# Minibinder design review: Pantoea YcgZ

The target is the two-component-system connector protein YcgZ from Pantoea.

Target sequence: MKQYDPLQNNARCVDNNIAASLQAQEHETLGNLVQEILASGKTLSRKTLCIALLARLDNCEDLLMKQHYENIFPLLLGRQDS

Starting minibinder: MSEREKAIEKILEKQEARYEELEKVLAYIAKILKRLEKNKKGKSITNEEIGKLVWKALEAAQENPSGYEKILEEAEKILRANAQ

This is the structural model for those sequences.
């Protein structure tokens, strides 16, 4: 019988830490977007958030950042009603 | 205004009644952030903290409108801590 420990506590802890770290990164990305809007003298709204987010997606070269923007968009637009 | 911006605006206008409270919450958060910036002696707010407030507001708009009160209380707490 082999010494077999396929699910070490470290692996499970890493999964939880990764999920929490990704959420914090997405929060930081959204906060950065908000700061950009306010620094530009614009009102903070669903409209200005959506427009700023589209501009970032157009210029995005970072796959992780692109994933952040794609996760934020559904929150802004909600369910498709039409 | 680009074609995509116009399309976004039309979608948001169709949803206006549904998200009216969210827009008020976002405006209030922006007001608090501007006051924090003017108060140079207070603790600055991080992008992560800002994003968490707005993210929770967006989530509350989807399913749990009672969450707005907690978000506003969190923002007020940050403002008071900055002022003290």
């Amino acid at each position: 019988m082999k010494q077999y420990d396929p699910l070490q506590n470290n692996a499970r802890c890493v999964d939880n830490n990764i999920a929490a770290s990704l959420q914090a990164q997405e929060h930081e990305t959204l906060g950065n977007l908000v700061q950009e809007i306010l620094a530009s003298g614009k009102t903070l709204s669903r409209k200005t958030l959506c427009i700023a987010l589209l501009a970032r997606l157009d210029n995005c070269e970072d796959l992780l950042m692109k994933q952040h923007y794609e996760n934020i968009f559904p929150l802004l637009l909600g369910r498709q009603d039409s | 205004m680009s074609e995509r911006e116009k399309a976004i605006e039309k979608i948001l206008e169709k949803q206006e009644a549904r998200y009216e409270e969210l827009e008020k919450v976002l405006a209030y958060i922006a007001k608090i952030l501007k006051r924090l910036e003017k108060n140079k002696k207070g603790k600055s707010i991080t992008n992560e903290e800002i994003g968490k407030l707005v993210w929770k507001a967006l989530e509350a708009a989807q399913e749990n409108p009672s969450g707005y009160e907690k978000i506003l209380e969190e923002a007020e707490k940050i403002l008071r801590a900055n002022a003290q």

Nothing here is measured in an assay: structures and binding effects alike are a model's predictions.

## Mutant 1: p.Gln15Glu, p.Leu26Lys, p.Lys52Leu

In the starting design, the first baseline, binder Gln15 hydrogen-bonds to target Arg46 and the Leu77 backbone. Binder Leu26, also on helix 1, rests against target Leu44 and Ser45, while Lys52 on helix 2 meets target His27. Given these mutations, the binder will likely bind far worse.

Binder Leu52 keeps its partner, but Glu15 and Lys26 lose theirs and the pose shifts. Charge may suit neither helix 1 site, though the two effects cannot be separated. The baseline stays.

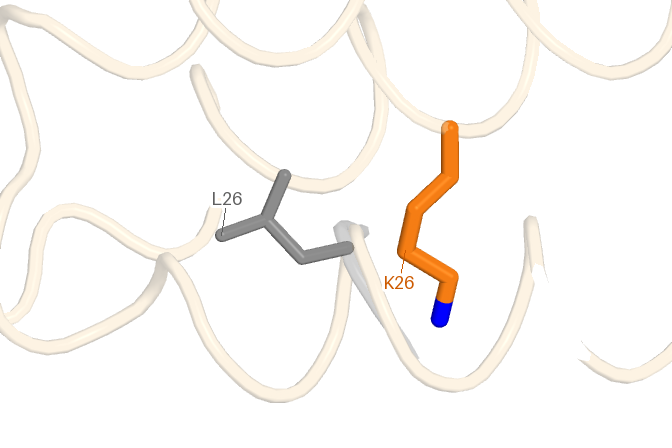
The p.Leu26Lys site, with the old binder laid onto the new pose, the old side chain gray and the new one orange; target residues, blue in other close-ups, are too distant to draw. Each close-up shows one of several predicted models, with close polar atoms joined by dashes; the discussion ignores those that don't recur across predictions.

## Mutant 2: p.Met1Ile, p.Arg4Lys, p.Arg18Gln, p.Lys34Ser

Binder Arg4 lies against target Leu54 and forms a salt bridge with target Asp58. Binder Arg18 and Lys34 graze target Asp81 and Leu38, respectively, and Met1 has no steady partner. Introducing these mutations keeps predicted affinity about the same.

Binder Lys4 retains the packing without the salt bridge, Ile1 brushes target Asp58, and the other two make no steady contact. That salt bridge appears dispensable. Nothing is carried forward.

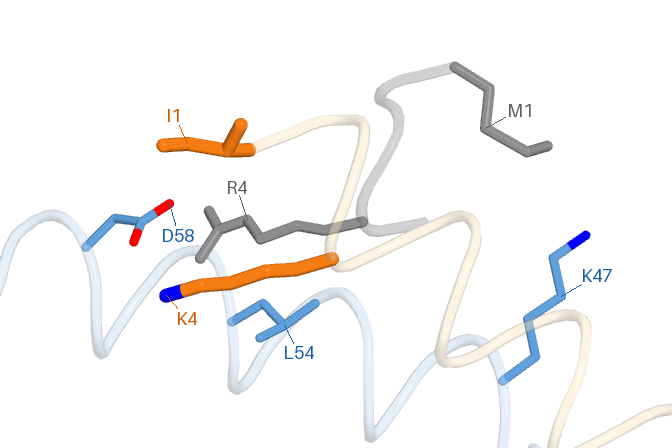
The p.Arg4Lys and p.Met1Ile sites beside target Lys47, Leu54 and Asp58.

## Mutant 3: p.Lys34Arg, p.Asn47Ser, p.Glu48Gln

Binder Lys34 grazes target Leu38. On helix 2, binder Asn47 meets target Glu28, Gly31 and Asn32, and binder Glu48 meets target Ala24 and Glu28. When these mutations enter the baseline, predicted binding holds steady.

Binder Arg34 hydrogen-bonds to the target's Lys42 backbone, and Ser47 to target Asn32 and Gln35, while binder Gln48 keeps the same partners. The added bonds may only repay the cost of displacing water. The baseline is unchanged.

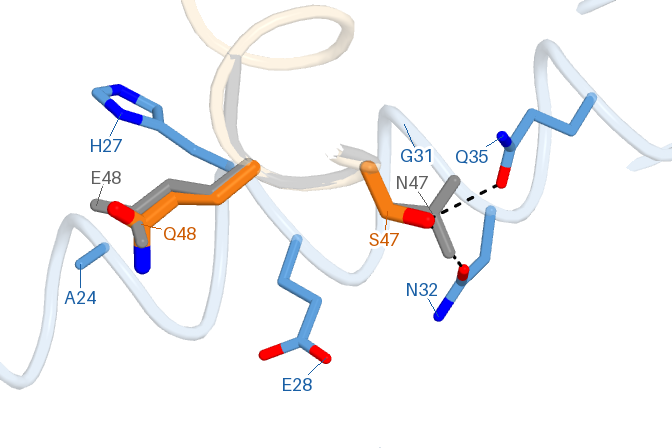
The p.Asn47Ser and p.Glu48Gln sites with target Ala24, Glu28, Asn32 and Gln35.

## Mutant 4: p.Leu12Met, p.Glu23Asn, p.Glu48Asp, p.Lys52Glu

Binder Leu12 lies along target Arg46 and Lys47. Binder Glu23 contacts target Ser45 and Arg46, hydrogen-bonding to the latter's backbone. Binder Glu48 meets target Ala24 and Glu28, and Lys52 meets target His27. The computed outcome against the baseline is a wash.

Binder Met12 also reaches target Cys50, Asn23 preserves the backbone bond, and Asp48 retains only target Glu28. Binder Glu52 keeps its partner despite the reversed charge, suggesting that charge matters little there. None is adopted.

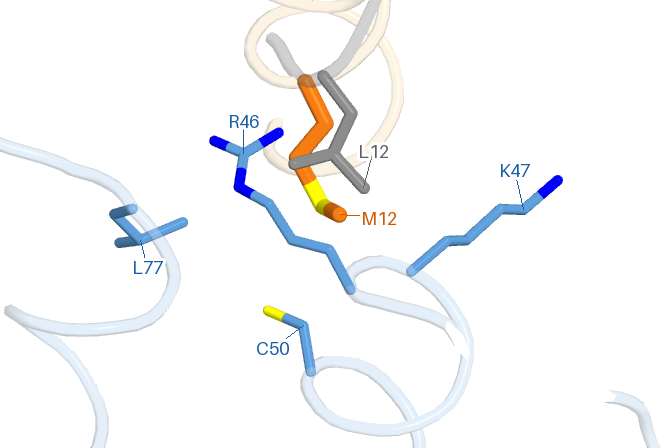
The p.Leu12Met site among target Arg46, Lys47, Cys50 and Leu77.

## Mutant 5: p.Leu12Ser, p.Gln15Lys, p.Leu58Arg

Binder Leu12 and Gln15 both engage target Arg46, while Leu58 on helix 2 sits against target Leu75 and Leu76. Modeled together, these mutations appear to impair binding.

Binder Ser12 and Lys15 disengage. Binder Arg58 contacts target Leu75 and bonds to its backbone but misses Leu76, and binder Trp55 loses target Leu30 and Ile72. Disturbing this hydrophobic cluster plausibly contributes, and the mutant is dropped.

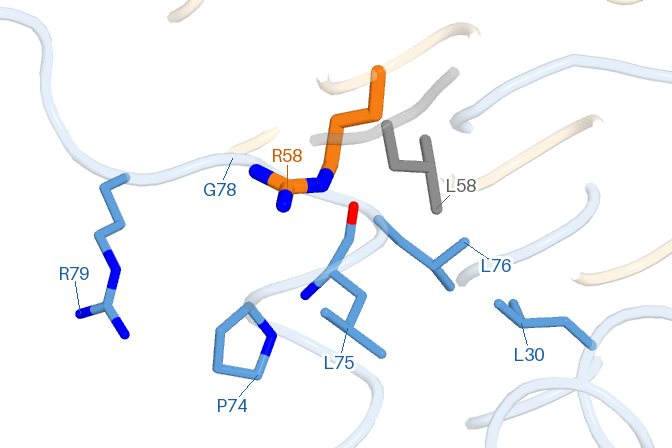
The p.Leu58Arg site near target Leu30, Pro74, Leu75 and Leu76.

## Mutant 6: p.Ile8Leu, p.Glu9Leu, p.Leu26Arg, p.Asn47Asp

Binder Ile8 contacts target Cys50 and Leu54, and binder Glu9 pairs with target Lys47. Binder Leu26 covers target Leu44 and Ser45, while binder Asn47 sits by target Gly31 and Asn32. This variant is predicted to underperform the baseline.

Binder Asp47 gains a hydrogen bond to target Asn32, but all three mutated helix 1 positions lose contact and the pose moves. The lost grip along that helix probably outweighs new bonds elsewhere. The baseline stands.

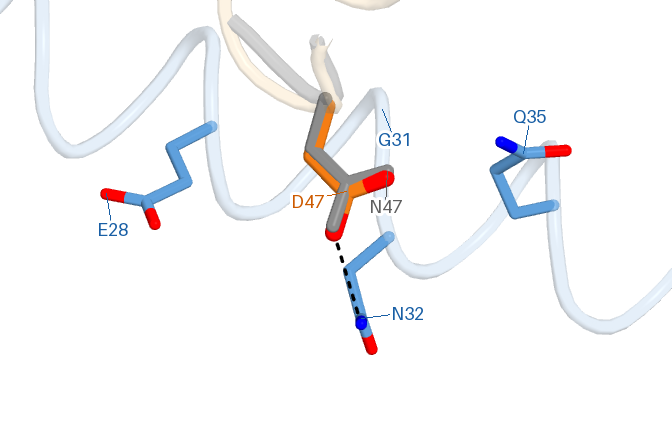
The p.Asn47Asp site facing target Glu28, Gly31, Asn32 and Gln35.

## Mutant 7: p.Tyr19Gly, p.Asn47His, p.Glu48Leu, p.Lys52Arg

Binder Tyr19 leans on target Arg46, while binder Asn47, Glu48 and Lys52 line the target helix from Ala24 to Asn32. With these mutations, the binder will likely bind much as before.

Binder Gly19 and Arg52 only skim the target. Binder His47 hydrogen-bonds to target Asn32, and Leu48 meets target Ala24 and His27. These positions seem tolerant, although gains could be masking losses. Nothing is kept.

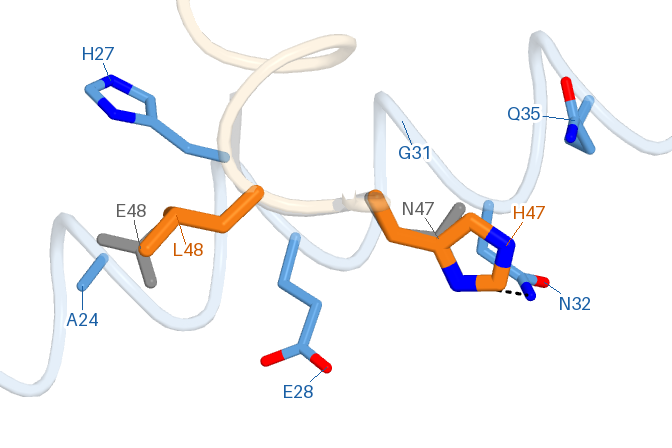
The p.Asn47His and p.Glu48Leu sites with target Ala24, His27, Asn32 and Gln35.

## Mutant 8: p.Leu12Ile, p.Lys14Phe, p.Leu26Asn

Binder Leu12 touches target Arg46 and Lys47, binder Lys14 has no steady partner, and binder Leu26 covers target Leu44 and Ser45. Introducing these mutations sharply lowers predicted affinity.

In a shifted pose, binder Ile12 meets target Cys50, Phe14 stays unengaged, and Asn26 scarcely reaches the target. As in mutant 1, a polar residue at binder position 26 accompanies loss of Glu23's backbone bond, suggesting that the leucine helps seat helix 1. The mutant is discarded.

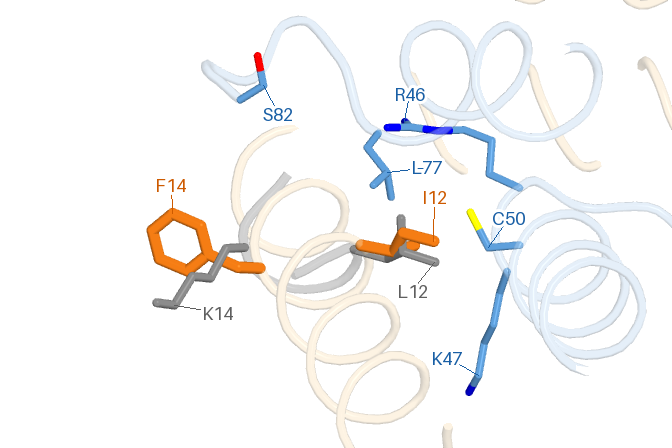
The p.Leu12Ile and p.Lys14Phe sites with target Arg46, Lys47, Cys50 and Leu77.

## Mutant 9: p.Glu48Gln, p.Ile50Val, p.Lys52Arg, p.Gln62Leu

On helix 2, binder Glu48 meets target Ala24 and Glu28, and binder Ile50 meets target Gly31, Val34 and Gln35. Binder Lys52 touches target His27, and Gln62 hydrogen-bonds to the target's Leu75 backbone. When these mutations enter the baseline, predicted binding improves.

Binder Leu62 trades that bond for packing against target Leu75 and Gly78. Binder Val50 gives up target Gln35, while Gln48 and Arg52 keep their partners. Extending the hydrophobic patch is a plausible explanation, but no mutation is isolated. All four join the baseline.

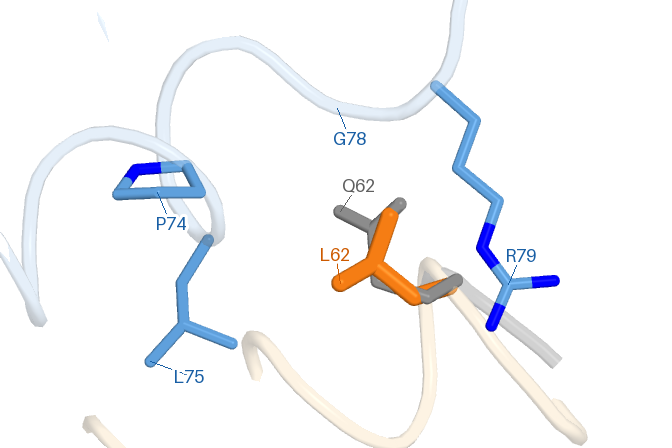
The p.Gln62Leu site beside target Pro74, Leu75, Gly78 and Arg79.

## Mutant 10: p.Glu5Gln, p.Leu12Glu, p.Glu23Arg

Binder Glu5 touches target Ile51, while binder Leu12 and Glu23 together cover target Ser45 through Lys47. Compared with the new baseline, the predicted outcome is a wash.

All three replacements lose steady contact, and the salt bridges from binder Arg4 and Glu9 disappear. The contacts do not explain why this costs so little, but these positions seem nonessential. The baseline remains mutant 9.

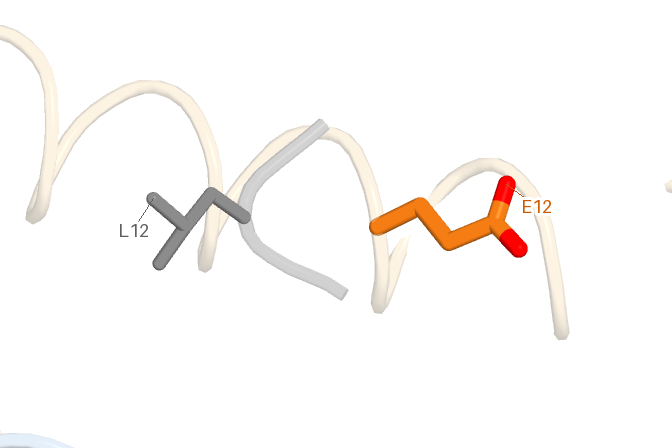
The p.Leu12Glu site, with the old binder laid onto the new pose and no target residue near enough to draw.

## Mutant 11: p.Glu5Tyr, p.Gly51Leu, p.Leu58Asn

Binder Glu5 touches target Ile51, and Gly51 on helix 2 skims target His27, Leu30 and Gly31. Binder Leu58 rests on target Leu75 and Leu76. As modeled, this combination appears to impair binding severely.

No reliable pose emerges, so new contacts cannot be assigned. Leucine may not fit where glycine lets the helices approach, and asparagine is a poor match for two target leucines. The baseline is retained.

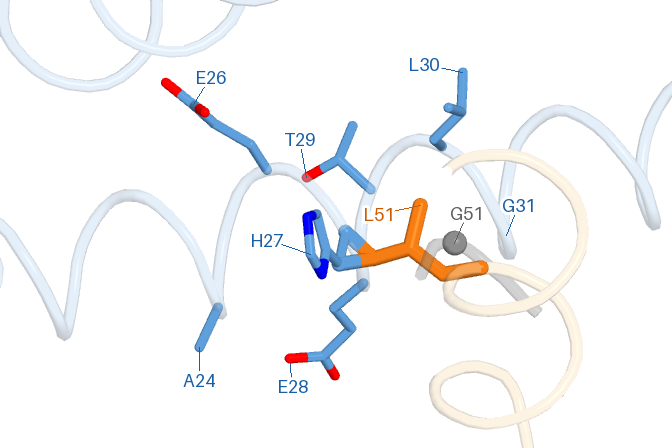
The p.Gly51Leu site with target His27, Leu30 and Gly31.

## Mutant 12: p.Arg4Lys, p.Glu23Met, p.Leu58Gly

Binder Arg4 pairs with target Asp58, Glu23 bonds to the target's Arg46 backbone, and Leu58 covers target Leu75 and Leu76. This variant's computed binding underperforms the baseline.

Binder Lys4 keeps the salt bridge, Met23 packs without the hydrogen bond, and Gly58 hardly reaches target Leu75. Since mutant 10 tolerates losing that bond, the missing leucine is the likelier cause, perhaps compounded by glycine loosening the helix. Nothing carries over.

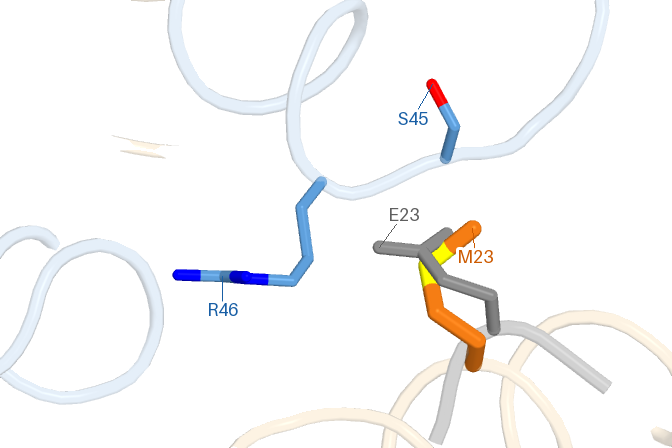
The p.Glu23Met site against target Ser45 and Arg46.

## Mutant 13: p.Gln15Val, p.Arg52Glu, p.Val54Asp

Binder Gln15 bridges target Arg46 and the Leu77 backbone. On helix 2, binder Arg52 meets target His27, and Val54 nestles against target Leu30 and Val34. Given these mutations, the binder will likely bind much more weakly.

The complex cannot be placed with confidence. Glutamate at binder position 52 is tolerated in mutant 4, so suspicion falls on burying aspartate against nonpolar residues and removing Gln15's hydrogen-bonding group. The baseline stays.

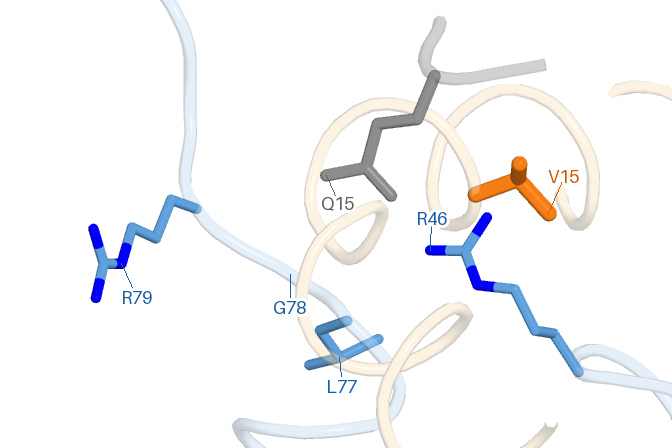
The p.Gln15Val site, with the variant laid onto the earlier design's pose, near target Arg46, Leu77, Gly78 and Arg79.

## Mutant 14: p.Tyr19Trp, p.Glu23Gln, p.Val54Ile, p.Trp55Thr

Binder Tyr19 and Glu23 contact target Arg46, and binder Val54 contacts target Leu30 and Val34. Binder Trp55 spans target Glu26, His27, Leu30, Ile72 and Leu75. Introducing these mutations lowers predicted affinity.

Binder Trp19 adds target Gly78, Gln23 bonds to the target's Leu44 backbone, and Ile54 keeps valine's partners. Binder Thr55 reaches only target Leu22 and His27. Losing the large ring that links two target helices is the likeliest cost. The mutant is set aside.

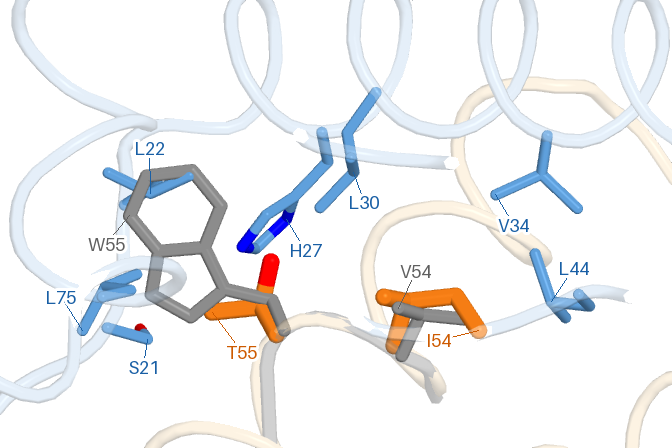
The p.Trp55Thr and p.Val54Ile sites with target Leu22, His27, Leu30, Val34 and Leu75.

## Mutant 15: p.Ile8Val, p.Arg52Lys, p.Leu58Glu, p.Glu59Ala

Binder Ile8 meets target Cys50 and Leu54, and binder Arg52 meets target His27. Binder Leu58 covers target Leu75 and Leu76, while binder Glu59 grazes target Gln23 and Leu75. When these mutations enter the baseline, predicted binding declines.

The replacements largely keep their partners, but binder Trp55 loses target Ile72. Binder Glu58 probably pays to shed water beside the target leucines, so a preserved contact need not be favorable. None is adopted.

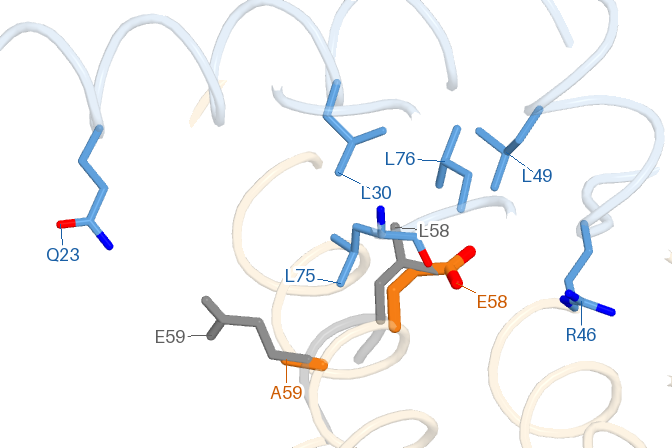
The p.Leu58Glu and p.Glu59Ala sites near target Gln23, Leu75 and Leu76.

## Mutant 16: p.Glu3Leu, p.Lys34Arg, p.Asn47Ser

Binder Glu3 has no steady partner, Lys34 grazes target Leu38, and Asn47 lies against target Gly31 and Asn32. The predicted outcome relative to the baseline is a gain.

Binder Arg34 hydrogen-bonds to the target's Lys42 backbone, and Ser47 to target Asn32 and Gln35, while binder Leu3 stays unengaged. The same bonds bring no net benefit in mutant 3, so contacts alone do not explain this result. The changed background or Leu3 may contribute. All three mutations join the baseline.

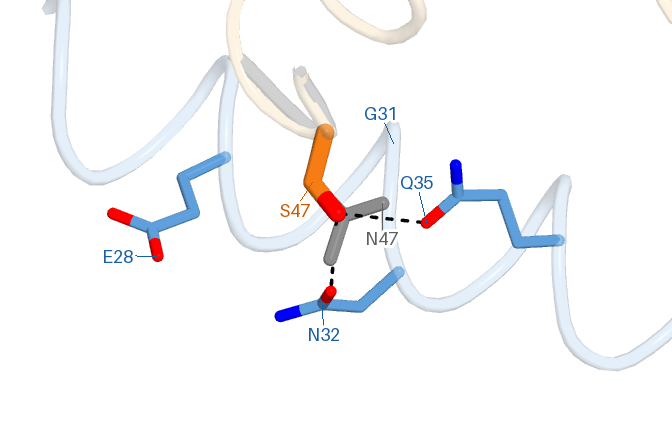
The p.Asn47Ser site facing target Glu28, Gly31, Asn32 and Gln35.

## Mutant 17: p.Leu26Gln, p.Arg34Tyr, p.Val54Leu, p.Glu59Trp

Binder Leu26 and Arg34 hold the target loop from Lys42 to Ser45. Binder Val54 meets target Leu30 and Val34, and binder Glu59 skims target Leu75. Modeled together, these mutations appear to impair binding greatly.

There is no trustworthy pose to inspect. A polar residue at binder position 26 is again suspect, though the lost arginine or added bulk on helix 2 could also matter. The baseline remains mutant 16.

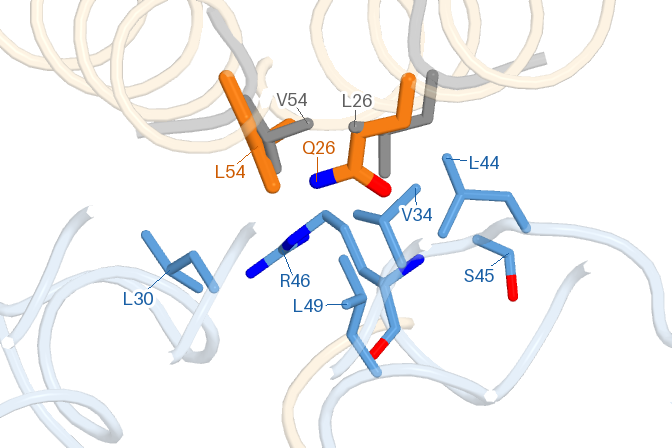
The p.Leu26Gln and p.Val54Leu sites among target Leu30, Val34, Leu44 and Ser45.

## Mutant 18: p.Leu26Met, p.Ala30Gln, p.Gly51Asp

Binder Leu26 touches target Leu44 and Ser45, and binder Ala30 fits against target Leu38 and Leu44. Binder Gly51 skims target His27, Leu30 and Gly31. This variant is predicted to underperform the baseline by a wide margin.

Its placement is too uncertain to assign contacts. Glutamine and aspartate may crowd sites suited to tiny residues, and methionine, though nonpolar, may not reproduce leucine's fit. The baseline stands.

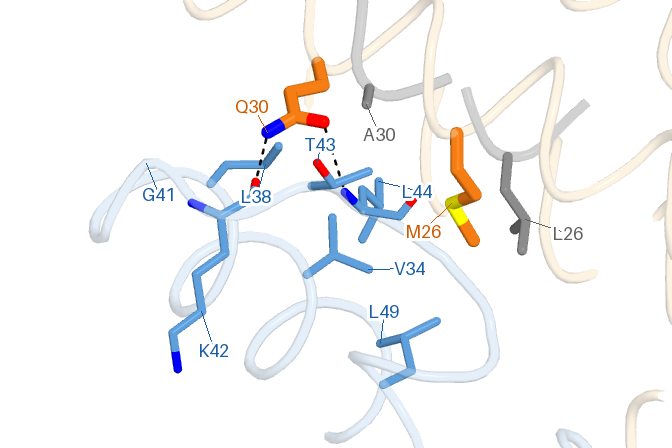
The p.Leu26Met and p.Ala30Gln sites with target Val34, Leu38, Leu44 and Leu49.

## Mutant 19: p.Lys14Thr, p.Leu26His, p.Ile45Ser

Binder Lys14 brushes target Gln80, and Ile45, in a binder loop, brushes target Gln35. Binder Leu26 covers target Leu44 and Ser45. With these mutations, the binder will likely bind far worse.

None of the replacements holds a steady contact, and binder Glu23 loses target Ser45 and Arg46. This again suggests that Leu26 anchors its neighborhood, although losing Ile45 could also unsettle the binder. The mutant is dropped.

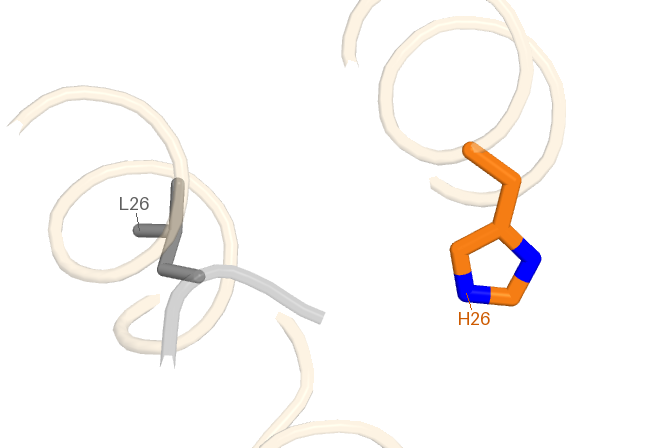
The p.Leu26His site, with the old binder laid onto the new pose and no target residue close enough to show.

## The final design and what YcgZ wants

The best design is mutant 16, which carries p.Glu3Leu, p.Lys34Arg, p.Asn47Ser, p.Glu48Gln, p.Ile50Val, p.Lys52Arg and p.Gln62Leu. It is predicted to bind better than the start, with a confidently modeled interface.

Final sequence: MSLREKAIEKILEKQEARYEELEKVLAYIAKILRRLEKNKKGKSITSQEVGRLVWKALEAALENPSGYEKILEEAEKILRANAQ

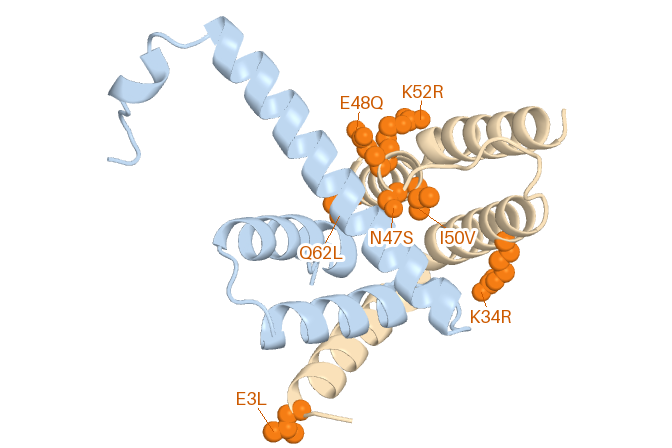
The whole final complex, with the target pale blue, the binder pale orange and side chains that differ from the start as orange spheres.

The predictions favor a hydrophobic core with polar edges, though each position's role is inferred from combined mutations. The core calls for leucine at binder position 26, against target Leu44 and Ser45, and at position 58, against target Leu75 and Leu76. Every mutant replacing either fares worse. It also favors binder Trp55 spanning two target helices, a compact nonpolar residue at 54, and very small residues at 30 and 51. Binder Gln15 is worth keeping for its bonds to target Arg46 and Leu77.

Around that core, the favored binder combines nonpolar Leu62 against target Leu75 with hydrogen bonds from Arg34 to target Lys42 and from Ser47 to target Asn32 and Gln35. Binder positions 4, 12, 23, 48 and 52 appear more forgiving, and the salt bridges at the start of helix 1 seem optional. The predictions argue against polar or charged residues at binder positions 26, 54 and 58, added bulk at 30 and 51, and shrinking Trp55.